# Refining a minibinder against a NadR-like protein

The target is a NadR-like protein from Opitutae, possibly a single domain of it. Its binding site is mostly helical, mixing nonpolar and charged side chains. The binder has 63 residues and meets the site with two helices.

Target sequence: MTTEVPRIKRIVLTGAESTGKSTLAKSLSEHYRAPCSKEFAREYVHSVGRDLLAKDIEPIATGQLALEDAAAKKAQGIVIHDTNIVSTILYADYYFGEALDWANAIVPKRGYSLYLLCSPDIPWVADPGQRASSNARTSLHQLFTARMKKYDLPYQKISGSPANRFKQAIQAIDCCSVT

Starting binder: MSENLTPEERKAERRKKNLEPAVEAIKVILKMYEENKDGSDGLTAEDYAEIIYEALKVGLRDD

In silico complex, binder last:
Amino acid sequence: MTTEVPRIKRIVLTGAESTGKSTLAKSLSEHYRAPCSKEFAREYVHSVGRDLLAKDIEPIATGQLALEDAAAKKAQGIVIHDTNIVSTILYADYYFGEALDWANAIVPKRGYSLYLLCSPDIPWVADPGQRASSNARTSLHQLFTARMKKYDLPYQKISGSPANRFKQAIQAIDCCSVT
Amino acid sequence: MSENLTPEERKAERRKKNLEPAVEAIKVILKMYEENKDGSDGLTAEDYAEIIYEALKVGLRDD
Repeated sequence: MTTEVPRIKRIVLTGAESTGKSTLAKSLSEHYRAPCSKEFAREYVHSVGRDLLAKDIEPIATGQLALEDAAAKKAQGIVIHDTNIVSTILYADYYFGEALDWANAIVPKRGYSLYLLCSPDIPWVADPGQRASSNARTSLHQLFTARMKKYDLPYQKISGSPANRFKQAIQAIDCCSVT
Repeated sequence: MSENLTPEERKAERRKKNLEPAVEAIKVILKMYEENKDGSDGLTAEDYAEIIYEALKVGLRDD
């Protein structure tokens, strides 16, 4: 008889801006009745009302990790992360040329079970407050994909209509194992 | 040219530099708590207090 506490599935919605990941994360959270952590950097940008500076990276990264862990602590099998620390690392490098080495070092130990990489196959529409252009969205998608491969992260690409993305996501989540 | 600061003055300047973005992070956390008071994100007030504590630790660093 095992005495181990059941592990949880940490499901990460990732990808460039304007790829529908937040909408999908919300739908998955409702479907599984799972806690959901939001993207801290997006909330931070809205709050400060200015362009980010290099000095903002550390508190954003720390806030992101703390928010993820608080949600995971409440999970009863599954937690949904609307992005994770990997996005913070990518954006720090992309926008500031900052290597966030301490954050990179902890990614393998965080127990992320599955990344759902949201493809940019939805027509790009300029959103108020979005920092990415159509070209930047494509470049960022390539960077997210390259990082998934470089660090051997467990990922599946999702694409298509909102309904198809939801169906793909559920199938992937139900089939994944706990990391 | 810049004056040499005492160790105490250098520490105070580093704390000021670190504190400003940490305060902004804490404001974000408080706003998230207010928006999710109905429990829609599955987090309690205690959870948000712990998140604030982590942000404050960053802001109080003197390096």

Every structure and effect on binding here comes from computation, not experiment. Each round is compared with the reference, the best design so far, and replacement positions always belong to the binder.

## 1. Position 16

Binder K16 has no steady target contact. Suppose someone swaps in K to R at position 16. Is that an upgrade?

Result: No, predicted binding is a wash, and the starting design remains the reference. Arginine keeps the positive charge and likewise finds no steady partner.

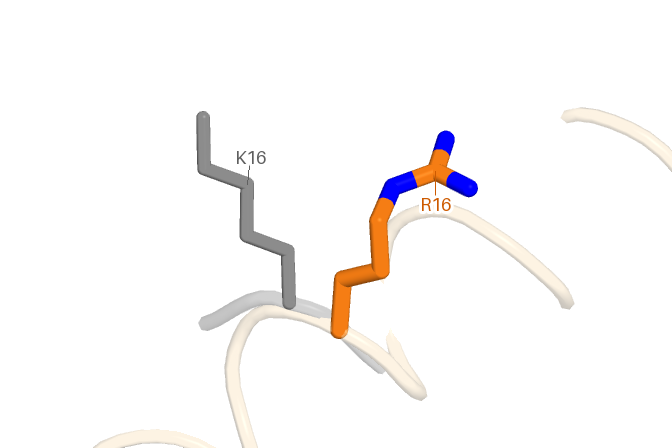
K to R at position 16, with the old side chain gray and the new one orange; target residues, blue in these close-ups, are too distant to appear. Here and below, any dashes link polar atoms that lie close in one sampled model; a bond that most other predictions lack is treated as absent in the text.

## 2. Positions 23 and 31

Neither V23 nor K31 of the binder steadily touches the target. Judge the variant with V to I at position 23 and K to Q at position 31: does binding drop?

Result: No, predicted binding climbs sharply, and both replacements enter the reference. Q31 hydrogen-bonds to target S47, while I23 makes no steady contact. The binder shifts, bringing its E24 and A25 against target P59. The new seating may matter, but neither replacement can be credited alone.

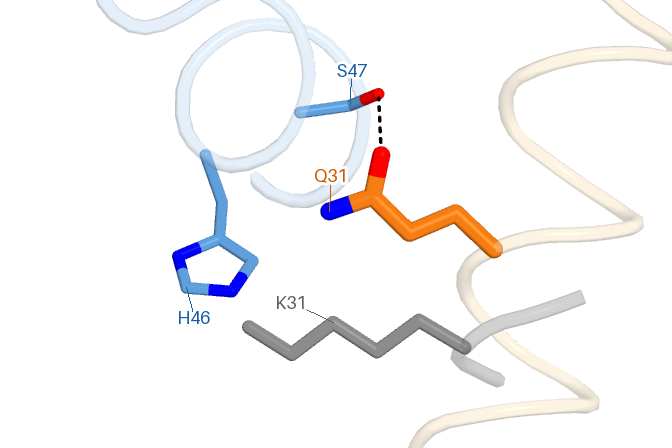
K to Q at position 31, with target H46 and S47.

## 3. Position 24

Binder E24 rests on target P59. Does E to A at position 24 help or hurt?

Result: It hurts predicted binding badly. A24 lies against target Y44 instead, and the binder shifts, its A25 leaving target P59 and T62. A longer side chain may help hold the first helix in place.

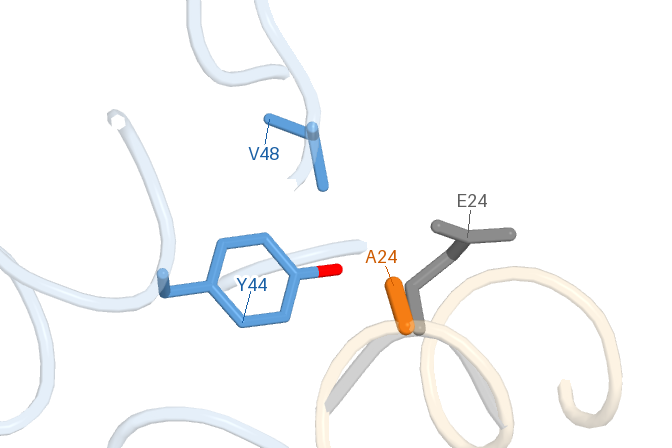
E to A at position 24, with target Y44 and V48 and the old binder overlaid on the new pose.

## 4. Positions 32 and 58

Binder M32 contacts target F40 and E43, and binder V58 nestles against target T62, L65 and W102. What do M to N at position 32 and V to F at position 58 do to binding?

Result: They greatly weaken it in the model. N32 only grazes target E43 and L67, and F58 lies against target E58 and P59 instead. Both original nonpolar contacts are lost, so either replacement could be responsible.

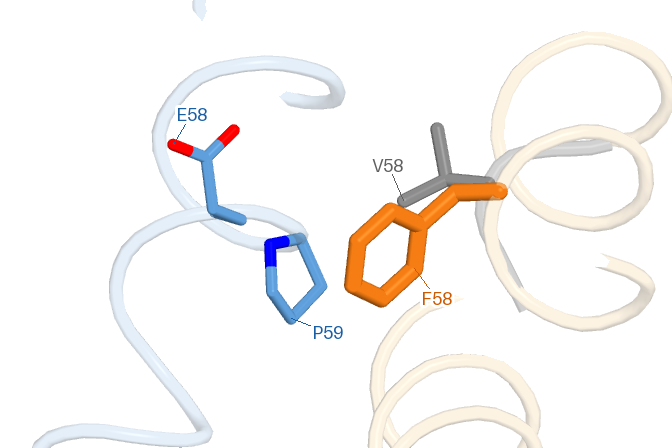
V to F at position 58, with target E58 and P59 and the old binder overlaid on the new pose.

## 5. Position 50

Binder E50 touches target A70 and forms a salt bridge with target K73. Would E to D at position 50 be an upgrade?

Result: No, the prediction hardly changes. The shorter aspartate only brushes both residues and loses the salt bridge, which therefore seems dispensable.

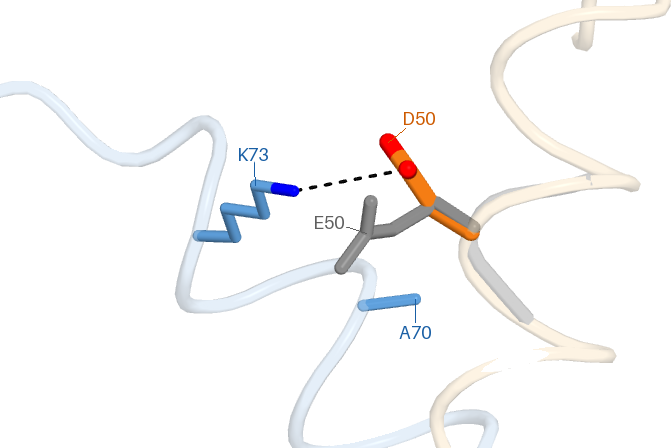
E to D at position 50, with target A70 and K73.

## 6. Positions 24 and 54

Binder E24 touches target P59, while binder E54 meets target A66, A70 and the like-charged D69, and pairs with target K73. With E to A at position 24 and E to D at position 54, does binding drop?

Result: Yes, predicted binding drops. A24 still touches P59, and D54 keeps A66 and the salt bridge but packs less widely. Alanine at 24 hurts by itself, so the aspartate may not be to blame.

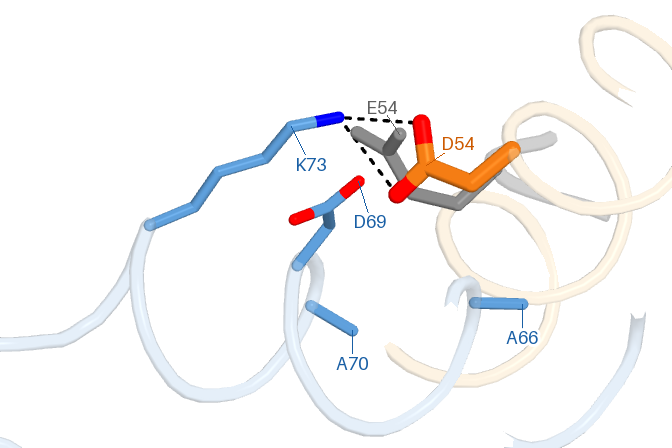
E to D at position 54, with target A66, D69, A70 and K73.

## 7. Position 29

Binder I29 sits against target F40. Does I to K at position 29 help or hurt?

Result: It hurts greatly in the prediction, and no reliable pose emerges, so the new contacts are unknown. A charge is plausibly a poor substitute for a nonpolar side chain beside this aromatic ring.

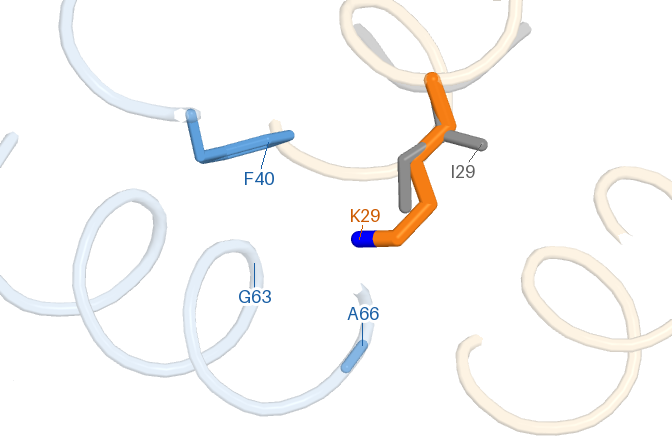
I to K at position 29, with target F40, G63 and A66.

## 8. Position 51

Binder I51 covers target A66, L67 and A70. What does I to W at position 51 do to binding?

Result: Nothing notable; modelled binding holds steady. Tryptophan keeps only L67, and binder M32 and D47 lose their packing on target F40 and K74, respectively. The contacts do not explain this tolerance.

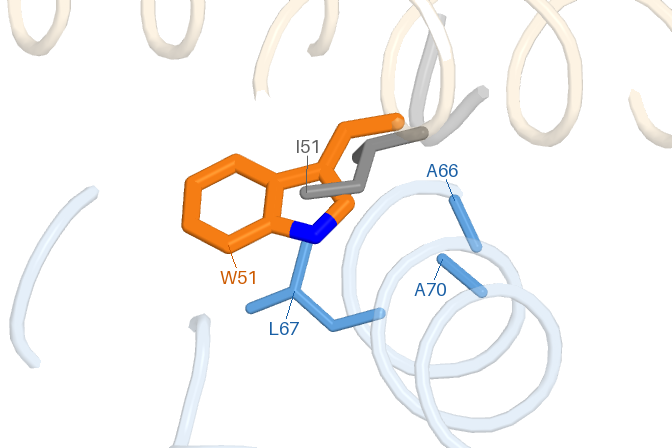
I to W at position 51, with target A66, L67 and A70.

## 9. Positions 24 and 61

Binder E24 leans on target P59, and binder R61, in a loop, pairs with target E58 and touches target W102. Suppose someone swaps in E to R at position 24 and R to Q at position 61. Is that an upgrade?

Result: No, the model makes it a wash. R24 still leans on P59, while Q61 has no steady contact. Length may count more than charge at 24, though the two replacements could offset each other.

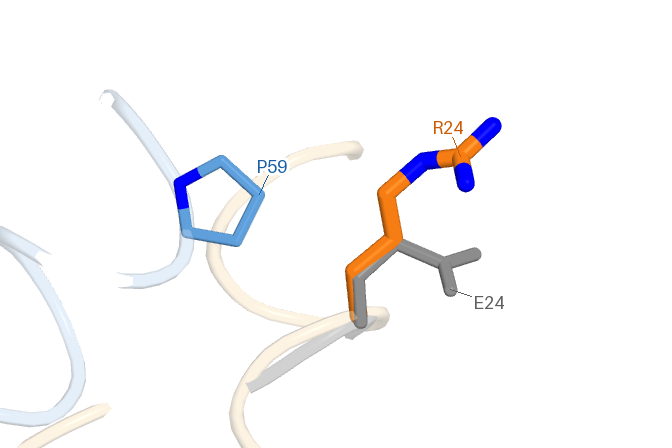
E to R at position 24, with target P59.

## 10. Position 61

Binder R61 reaches target E58 and W102. Judge the variant with R to W at position 61: does binding drop?

Result: No, computed binding holds steady. Tryptophan keeps the W102 contact without the salt bridge to E58, suggesting that this charge pair adds little.

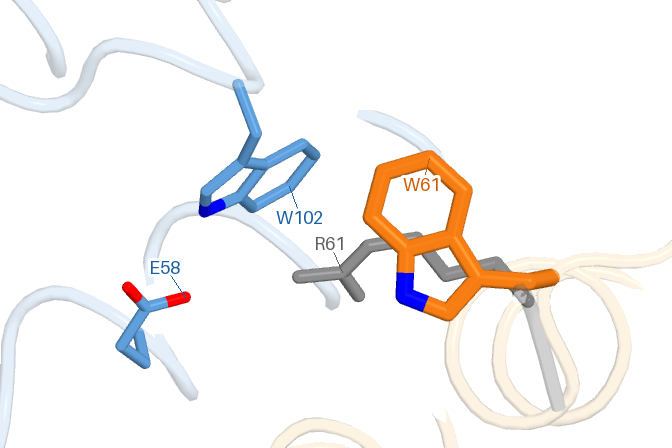
R to W at position 61, with target E58 and W102.

## 11. Position 55

Binder A55 just skims target T62 and A66. Does A to R at position 55 help or hurt?

Result: It hurts predicted binding severely. Arginine hydrogen-bonds to T62, but the binder shifts, its E24 leaving target P59 and its A25 leaving target F40. There is probably too little room for so long a side chain.

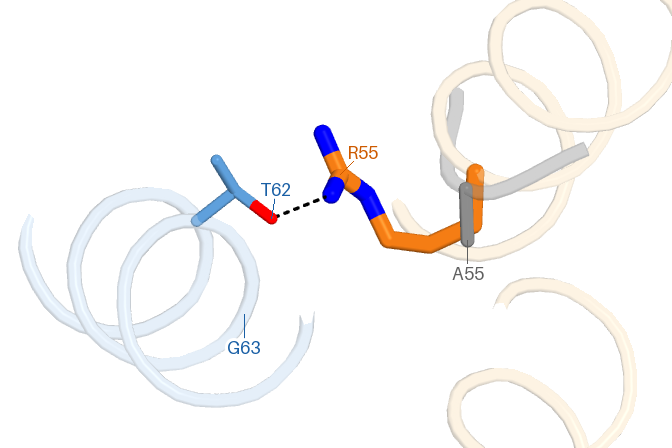
A to R at position 55, with target T62 and G63 and the old binder overlaid on the new pose.

## 12. Position 28

Binder V28 fits among target F40, E43, Y44 and S47. What does V to W at position 28 do to binding?

Result: It sharply weakens predicted binding. Tryptophan keeps only Y44 and S47, and binder Q31 and E35 lose their hydrogen bonds to target S47 and H46. The large ring likely keeps the helix from settling closely.

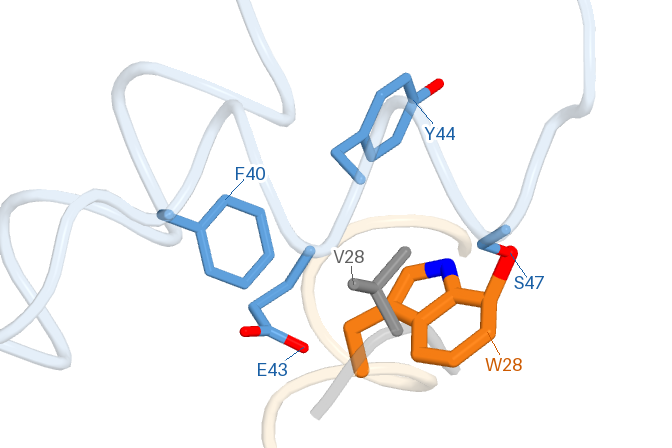
V to W at position 28, with target F40, E43, Y44 and S47.

## 13. Position 50

Binder E50 lies against target A70 and K73. Would E to N at position 50 be an upgrade?

Result: No, predicted binding is about the same. Neutral asparagine only grazes A70, so even the negative charge appears optional.

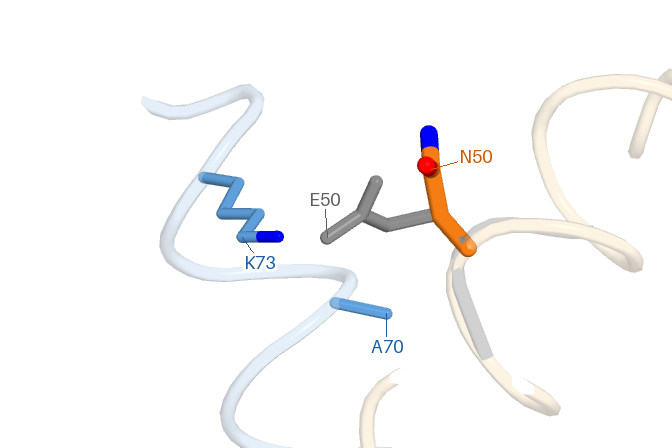
E to N at position 50, with target A70 and K73.

## 14. Positions 25 and 35

Binder A25 tucks against target F40, P59 and T62, and binder E35 hydrogen-bonds to target H46. With A to F at position 25 and E to N at position 35, does binding drop?

Result: Yes, it falls steeply in the model. F25 meets target F40 and G63, N35 merely brushes target E43, and the first helix shifts off target P59. Crowding at 25 is plausible, but cannot be separated from the lost hydrogen bond.

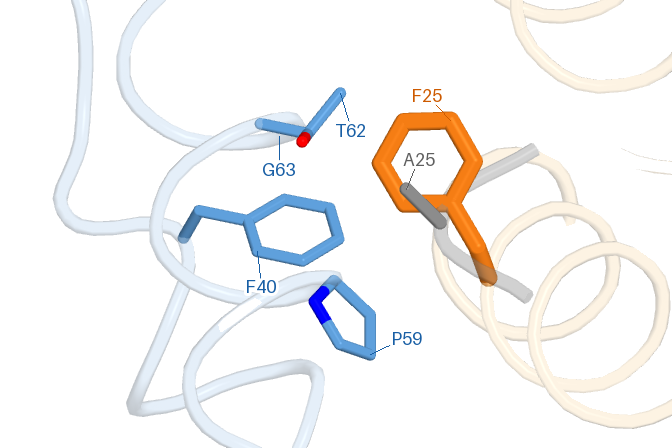
A to F at position 25, with target F40, P59, T62 and G63.

## 15. Position 21

Binder P21, in the first helix, touches target E58 and P59. Does P to N at position 21 help or hurt?

Result: It helps predicted binding, and N21 joins the reference. Asparagine touches the same two residues, so the contacts do not explain the gain. It may steady the helix by supplying the backbone NH that proline lacks.

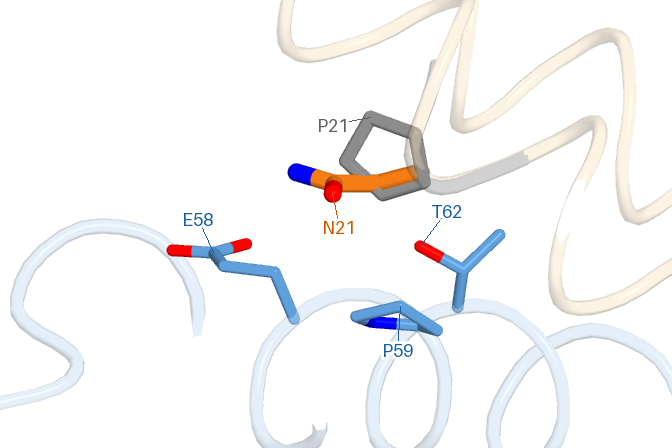
P to N at position 21, with target E58, P59 and T62.

## 16. Positions 31 and 50

Binder Q31 hydrogen-bonds to target S47, and binder E50 pairs with target K73. What do Q to L at position 31 and E to S at position 50 do to binding?

Result: Nothing notable in the prediction, so the reference stands. L31 only skims S47, and S50 only skims target A70 and K73. Neither polar link seems essential.

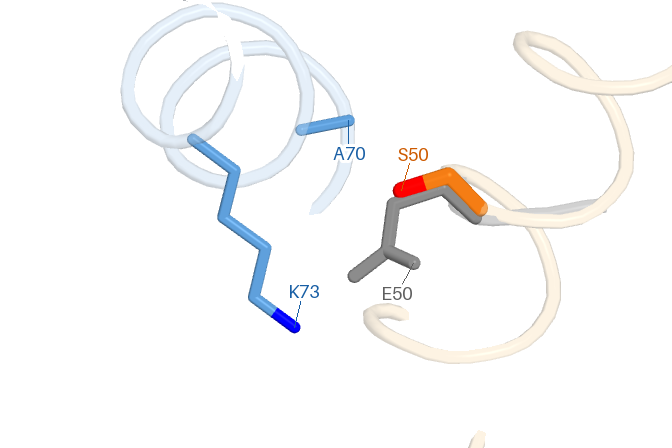
E to S at position 50, with target A70 and K73.

## What does this target want from a binder?

The best design carries V to I at position 23, K to Q at position 31 and P to N at position 21. It is predicted to bind far better than the start, with a confidently modelled interface.

Final binder: MSENLTPEERKAERRKKNLENAIEAIKVILQMYEENKDGSDGLTAEDYAEIIYEALKVGLRDD

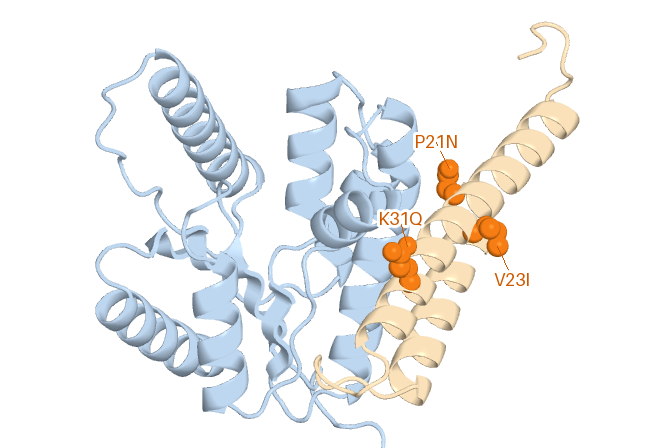
The final complex, with the target pale blue, the binder pale orange and side chains that differ from the start as orange spheres.

The predictions favor a first helix seated closely over target F40, Y44 and P59, with compact valine at binder position 28, nonpolar isoleucine at 29, a long side chain at 24 and asparagine over proline at 21. They favor I23 and Q31 as a pair, although the hydrogen bond from Q31 looks dispensable. Binder A25, M32, E35 and V58 are prudent to keep, on evidence from paired replacements only.

On the second helix, the predictions favor small alanine at 55, facing target T62, while 51 accepts isoleucine or tryptophan. Positions 50 and 61 tolerate losing their salt bridges. What the models disfavor is bulk at 28 or 55, a lysine at 29 beside target F40, and trimming 24 to alanine.